Biochemist: One isoleucine on our target, GrpE from Lactobacillaceae, sits among hydrophobic side chains from both binder helices.

The target is: MAKDKQTPEEEVEETVETPDVDTETTEAVEIDPMVAMEAKVAEAEDKYLRAHAEMQNMQTRFAKEQAQAVKYASQKLAKSVLPALDNLERALQVEADDDAAKQIKTGVEMVYKTLASALEDNDIKAVGAEGEPFDPNFHQAIQSVPADEDHPADTIAQVLQKGYVLADRVIRPAMVAVYN

The starting binder, our first baseline, is: DEDIEELEEILEQIEKLISFMNRKDRRARRRDRDDDDDEEEDFIETVAKFLDAAAETILRELRKLRRRKR

Folding the sequences together gives this model.
């Protein structure tokens, strides 16, 4: 829009500014006072509508930026509590030989499920399971195991540490052993 | 707020489990017994190690969240 005016419109302002005109009420004589007032009202309305639109655009952009900041904060909190999940899983892997040890493991399992459910309620899901095809977007191979007829190459042999995703963003890849 | 309450609940569950394990360990130590119970002590010590680490992580995050809320 080299729109506009024309822009040199303000040079027009200078030609209007001849002082001789103010002694004859030139604005009133050459322009009906009612028409001049209507033009000022229209100009004020146009400025209001433009300012309102700019405010709406800024509010929309601010809402988008605020939503992004909230999403980032949730991801950061989730990443910070993943070590607690890892330690609970390690506790669950300890062999329990008697009833007291089994009661303790049941308690650990309940705590683990509570924390995992809190993450799932926030769209954070575990990734990495034995037998899954290896996908470098979600998994990191840190060991290899020889493949055989029953265990195809490029599948997960063991999950050493679970990964987690927030919707479709990877918070942490799974650390896995892969059949090669 | 809701994140704080969830983490406080989980921390409380871990602390209760640690207390249960400590009561069991203290009862075992008060008995006159042979070294046959070393495997149970290793289990309790190992599990408590992981529970302590999980609790420390959760407590650290709770402290961060409480500072923001103040």
């Amino acid at each position: 829009m080299a729109k506009d005016k024309q822009t040199p419109e303000e040079e027009v302002e200078e030609t209007v500014e001849t002082p001789d005109v103010d002694t004859e009420t030139t604005e009133a004589v050459e322009i009906d006072p009612m028409v001049a007032m209507e033009a000022k009202v229209a100009e004020a309305e146009d400025k209001y509508l433009r300012a309102h639109a700019e405010m709406q655009n800024m509010q929309t952009r601010f809402a988008k930026e605020q939503a992004q900041a909230v999403k980032y904060a949730s991801q950061k909190l989730a990443k910070s509590v993943l070590p607690a999940l890892d330690n609970l899983e390690r506790a669950l892997q300890v062999e329990a030989d008697d009833d007291a040890a089994k009661q303790i493991k049941t308690g650990v399992e309940m705590v683990y499920k509570t924390l995992a459910s809190a993450l799932e309620d926030n769209d954070i899901k575990a990734v990495g399971a034995e037998g899954e095809p290896f996908d470098p977007n979600f998994h990191q191979a840190i060991q290899s195991v020889p493949a055989d007829e029953d265990h195809p190459a490029d599948t997960i042999a063991q999950v050493l540490q679970k990964g987690y995703v927030l919707a479709d963003r990877v918070i942490r890849p799974a650390m896995v052993a892969v059949y090669n | 707020d809701e994140d704080i309450e969830e983490l406080e609940e989980i921390l409380e569950q871990i602390e209760k489990l640690i207390s249960f394990m400590n009561r069991k360990d203290r009862r075992a130590r008060r008995r006159d017994r042979d070294d046959d119970d070393d495997e149970e002590e290793d289990f309790i010590e190992t599990v408590a190690k992981f529970l302590d680490a999980a609790a420390e992580t959760i407590l650290r995050e709770l402290r961060k969240l409480r500072r923001r809320k103040r």

Structural biologist: That is target Ile104. Every structure and binding verdict here comes from computation rather than experiment.

Biochemist: The first candidate changes binder glutamine 13 to tyrosine, methionine 21 to asparagine and phenylalanine 43 to methionine. On the target, Gln13 grazes Met110, Val111 and Thr114, Met21 meets Ile104, and Phe43 covers loop residues Val94 to Ala96, plus Ala101 and Ile104. Would this be expected to raise or lower binding?

Structural biologist: Lower it sharply, by prediction. No reliable bound arrangement emerges. Hydrophobic cover around target Ile104 may be lost, but no substitution is isolated.

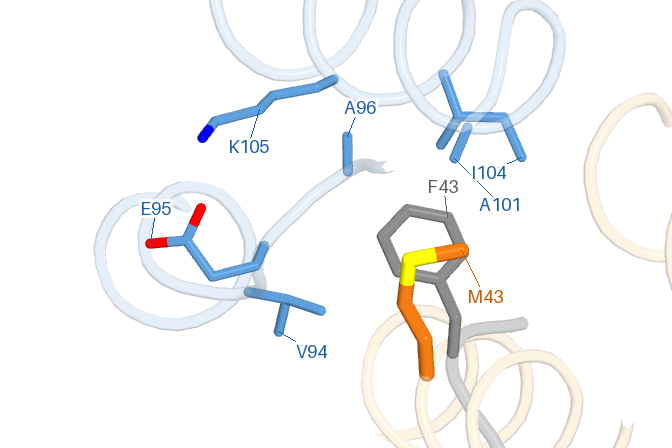
Phenylalanine 43 to methionine near target Val94 and Ile104, with the old side chain gray, the new orange and target residues blue. The close-ups each come from a single predicted structure, whose polar contacts are dashed; some don't hold up in repeat predictions, and the text doesn't count them.

Biochemist: Would predicted binding suffer with phenylalanine 43 to asparagine plus lysine 24 to methionine? Lys24 rests on target Ala100.

Structural biologist: Yes, it is predicted to suffer, and the binder's placement becomes uncertain. Small, polar asparagine plausibly suits Phe43's largely nonpolar niche poorly, though Met24 may contribute.

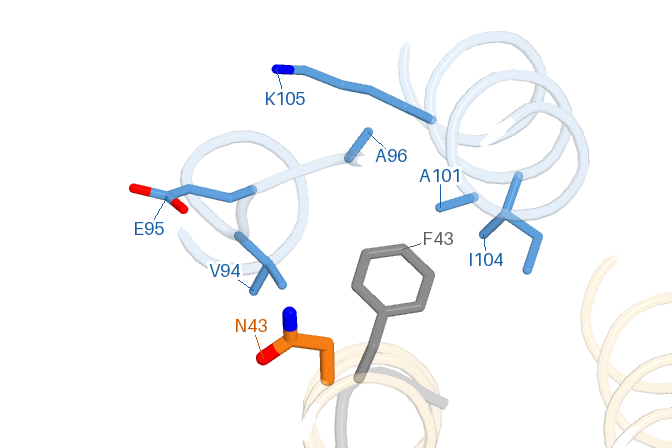
Phenylalanine 43 to asparagine near target Val94, Ala101 and Ile104.

Biochemist: Binder Ala54, in helix 2, sits against target Ala84 and Leu88. With alanine 54 to leucine, which way would modelled binding move?

Structural biologist: Steeply downward in the prediction, with no dependable docking. The helices probably approach too closely here to admit leucine.

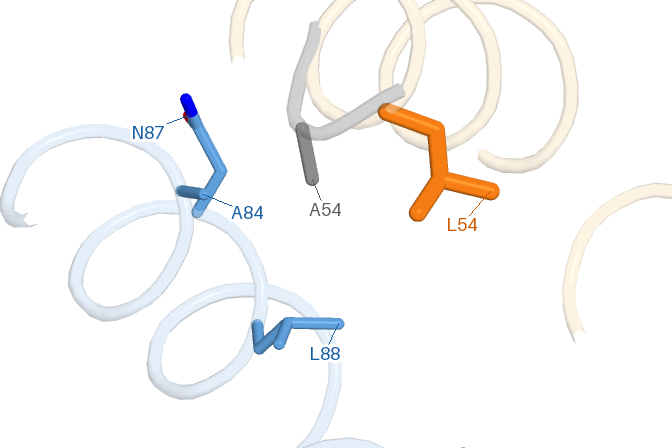
Alanine 54 to leucine, overlaid on the baseline pose, near target Ala84 and Leu88.

Biochemist: Binder Phe50 lies across target Asn87, Arg90 and Ala91. Would phenylalanine 50 to valine raise or lower predicted binding?

Structural biologist: Lower it greatly, the model suggests, leaving no convincing complex. Valine probably cannot span that surface, and it favors helices less.

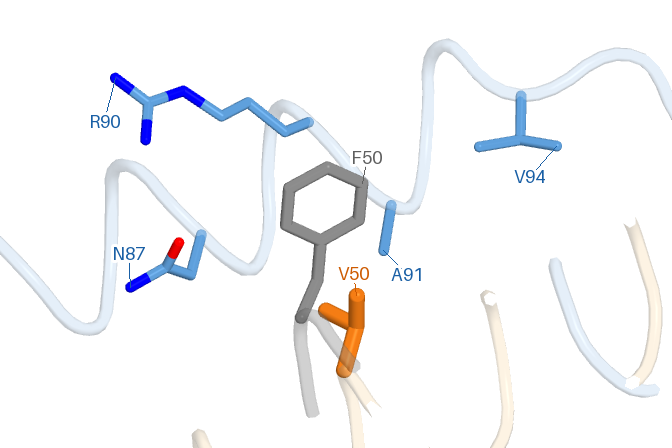
Phenylalanine 50 to valine, overlaid on the baseline pose, near target Asn87, Arg90 and Ala91.

Biochemist: Binder Glu40 lies near target Asp98, both negative. Would glutamate 40 to histidine hurt computed binding?

Structural biologist: No, it is expected to hold steady, so the baseline stays. Histidine only brushes Asp98; removing the repulsion apparently isn't enough.

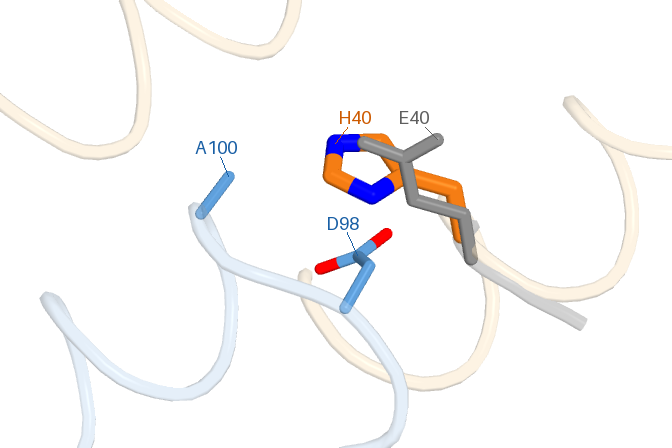
Glutamate 40 to histidine near target Asp98 and Ala100.

Biochemist: In binder helix 1, Leu7 skims target Leu77 and Val81, while Ile10 presses on target Thr114 and Leu115. Where would leucine 7 to valine with isoleucine 10 to threonine take modelled binding?

Structural biologist: Far downward, by prediction, with no trustworthy placement. Together, shortening one side chain and making the other polar probably weakens this hydrophobic patch.

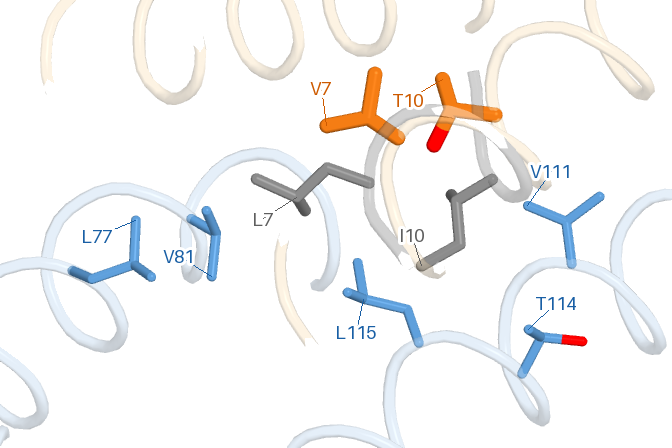
Leucine 7 to valine and isoleucine 10 to threonine, overlaid on the baseline pose, near target Leu77 and Leu115.

Biochemist: Would leucine 7 to valine, methionine 21 to phenylalanine and glutamate 61 to methionine be expected to raise or lower binding? Glu61 lies against target Leu77, Ser80 and Val81.

Structural biologist: Predicted binding falls a long way. Without a credible complex, contacts cannot tell us which substitution is responsible.

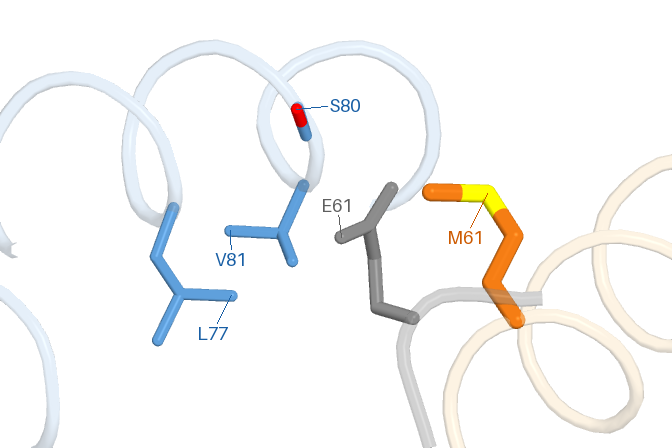
Glutamate 61 to methionine, overlaid on the baseline pose, near target Leu77, Ser80 and Val81.

Biochemist: Would predicted binding suffer from phenylalanine 43 to leucine, alanine 53 to asparagine and glutamate 61 to histidine? Ala53 just reaches target Asn87.

Structural biologist: Yes, badly, in the model, and docking is unresolved. Every candidate so far lacking an aromatic ring at binder position 43 fares worse, though always with other substitutions present.

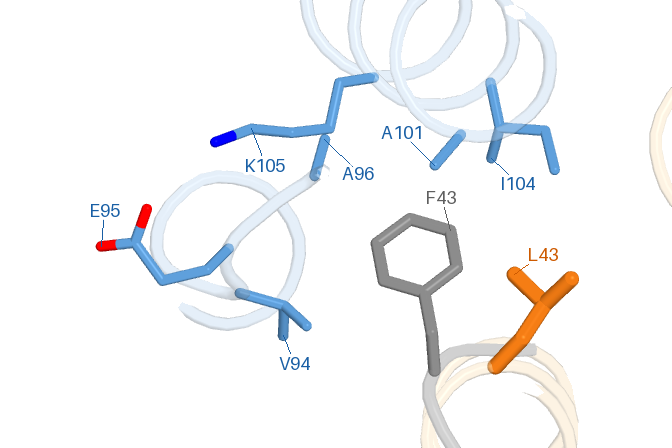
Phenylalanine 43 to leucine, overlaid on the baseline pose, near target Val94 and Ile104.

Biochemist: Suppose the baseline acquires glutamine 13 to methionine and lysine 64 to arginine. Gln13 touches the target lightly, and Lys64 has no lasting contact. Which way does computed binding move?

Structural biologist: Strongly upward, by prediction, making this the baseline. Met13 settles onto target Met110, Val111 and Thr114, Arg64 leans on target Lys76 despite their shared charge, and binder Thr57 gains target Pro83. Flexible, nonpolar methionine plausibly suits its patch, but either substitution could be responsible.

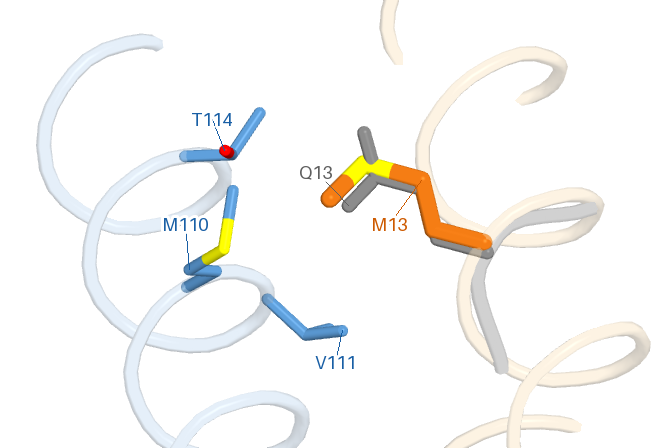
Glutamine 13 to methionine near target Met110, Val111 and Thr114.

Biochemist: Binder Phe20 covers target Gln103 and shares Ile104 with binder Met21. Would phenylalanine 20 to asparagine plus methionine 21 to isoleucine raise or lower predicted binding?

Structural biologist: Lower it markedly, as modelled. Ile21 still meets Ile104, but Asn20 loses steady contact, and binder Met13 slips off target Thr114. The missing ring is a plausible cause, though not isolated.

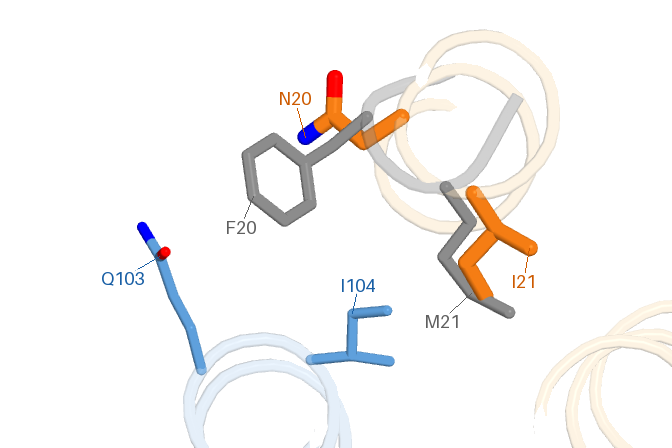
Phenylalanine 20 to asparagine and methionine 21 to isoleucine near target Gln103 and Ile104.

Biochemist: Back between the target's loop and Ile104, would binding be expected to suffer with phenylalanine 43 to tyrosine?

Structural biologist: No, predicted binding actually improves, and this becomes the baseline. Tyrosine keeps the ring's contacts and hydrogen-bonds to the backbone of target Ala101, probably explaining the gain. Binder Ile44 also reaches Ile104.

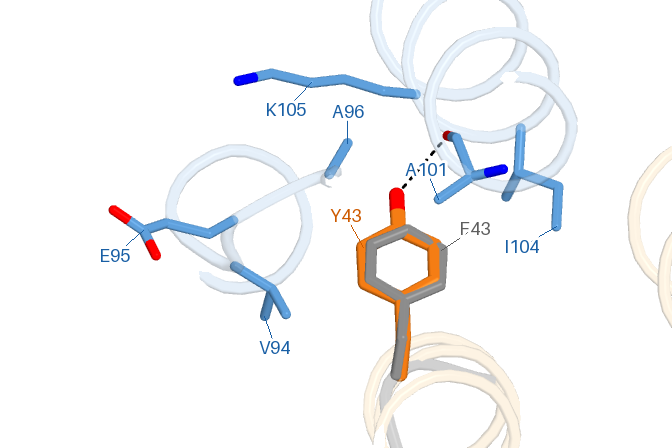
Phenylalanine 43 to tyrosine near target Val94, Ala101 and Ile104.

Biochemist: Binder Asp3 rests on target Leu77. Where would aspartate 3 to asparagine move modelled binding?

Structural biologist: Probably nowhere; the prediction stays about flat and the baseline stands. Asparagine keeps that contact, which seems indifferent to charge.

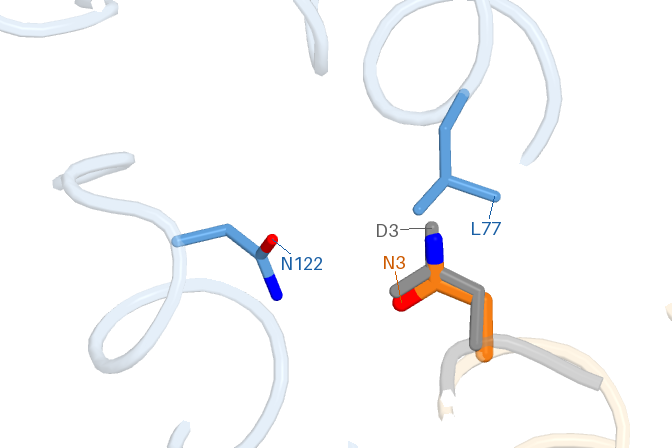
Aspartate 3 to asparagine near target Leu77 and Asn122.

Biochemist: Now combine aspartate 3 to asparagine, arginine 33 to serine and glutamate 40 to leucine. Arg33, in the binder's loop, has no stable target partner, while Glu40 neighbors target Asp98. Would that be expected to raise or lower binding?

Structural biologist: Raise it, the model suggests, and all three enter the baseline. Asn3 keeps its contact and Ser33 stays unengaged. Leu40 trades repulsion for nonpolar contact with target Ala100 and Ala101, the likeliest explanation, although it never appears alone.

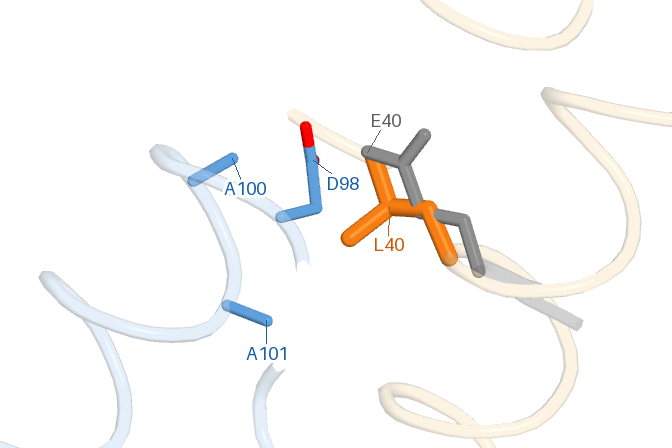
Glutamate 40 to leucine near target Asp98, Ala100 and Ala101.

Biochemist: Would computed binding suffer with methionine 21 to tryptophan, phenylalanine 50 to tyrosine and alanine 54 to proline? The old residues face target Ile104, Arg90 and Ala84, respectively.

Structural biologist: Yes, a severe loss is expected, with no secure docking. Proline may distort helix 2, though either larger aromatic could also interfere.

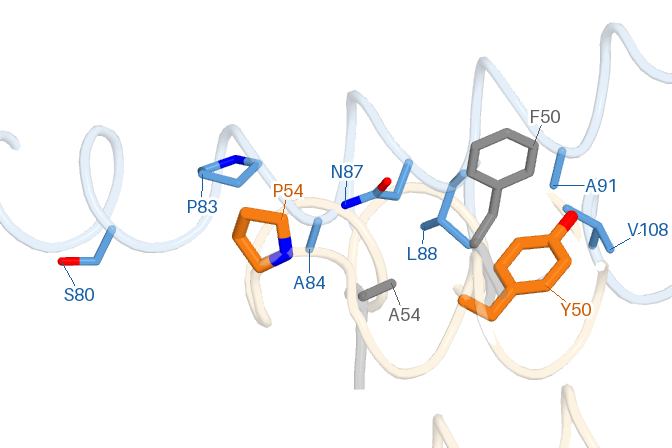
Phenylalanine 50 to tyrosine and alanine 54 to proline, overlaid on the baseline pose, near target Ala84, Asn87 and Ala91.

Biochemist: Binder Glu61 now hydrogen-bonds to target Ser80 while touching Leu77 and Val81. With glutamate 61 to methionine alone, which way is binding expected to go?

Structural biologist: Downward, according to the prediction. Met61 retains Leu77 and Ser80 but loses Val81 and the hydrogen bond, and binder Arg64 stops leaning on target Lys76. The carboxylate probably helps anchor this end.

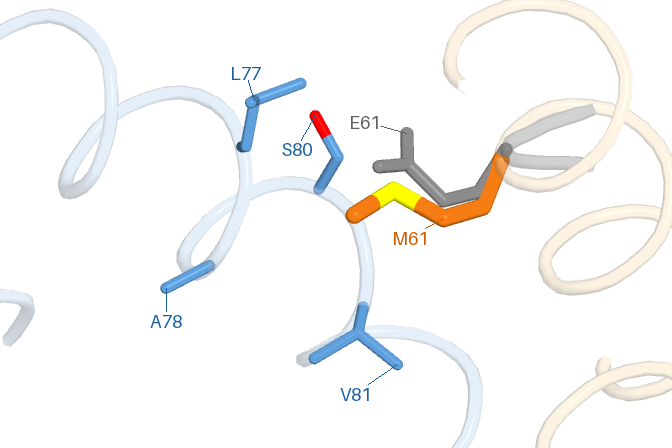
Glutamate 61 to methionine near target Leu77, Ser80 and Val81.

Biochemist: Binder Leu17 nestles against target Ile104, Gly107 and Val108, and Leu40 against target Ala100 and Ala101. Would leucine 17 to alanine with leucine 40 to serine raise or lower predicted binding?

Structural biologist: Lower it sharply, as computed. Ala17 has no steady contact, and Ser40 exchanges its packing for a hydrogen bond to target Asp98. Binder Ile58 gains target Val81, and binder Glu6 leaves like-charged target Asp121, but losing both leucines apparently outweighs all that.

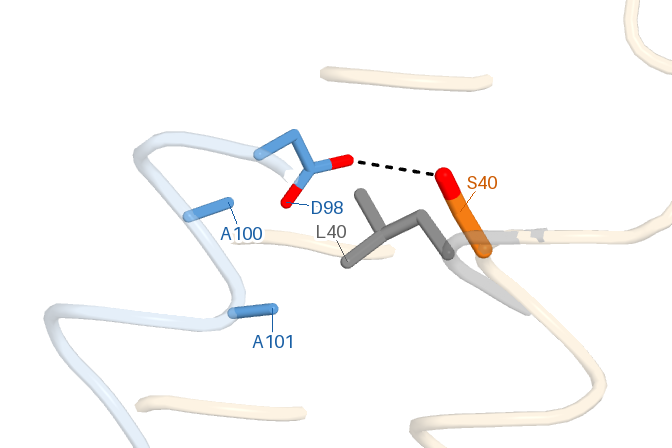
Leucine 40 to serine near target Asp98, Ala100 and Ala101.

Biochemist: Which design comes out best?

Structural biologist: The one carrying aspartate 3 to asparagine, glutamine 13 to methionine, arginine 33 to serine, glutamate 40 to leucine, phenylalanine 43 to tyrosine and lysine 64 to arginine. It is predicted to bind far better than the start, with a confidently modelled interface.

Its sequence is: DENIEELEEILEMIEKLISFMNRKDRRARRRDSDDDDDELEDYIETVAKFLDAAAETILRELRRLRRRKR

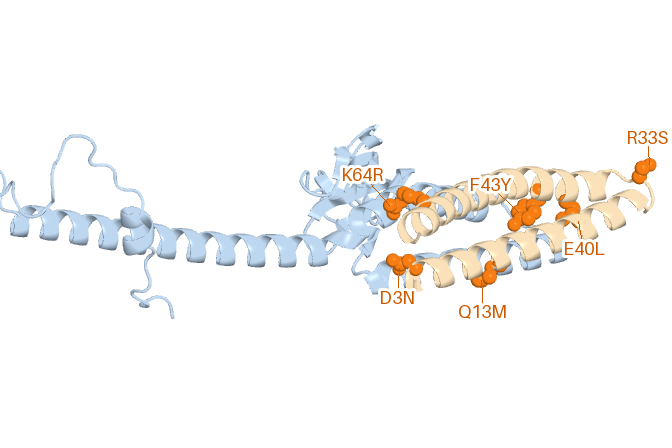
The final complex, with the target pale blue, the binder pale orange and side chains differing from the start as orange spheres.

Biochemist: So what does this target want from a binder?

Structural biologist: The predictions favor a hydrophobic stripe on binder helix 1, including Ile10, Met13, Leu17 and Phe20, along target Gln103 to Leu115, and probably Leu40 against target Ala100 and Ala101. That evidence comes from combined substitutions. Single substitutions on binder helix 2 support a hydrogen-bonding aromatic, Tyr43, beside the target's loop, a broad ring at Phe50, a tiny side chain at Ala54, and Glu61 bonding to target Ser80. The predictions argue against shrinking the hydrophobic anchors or swapping them for small polar residues, crowding position 54, and giving up Glu61's hydrogen bond.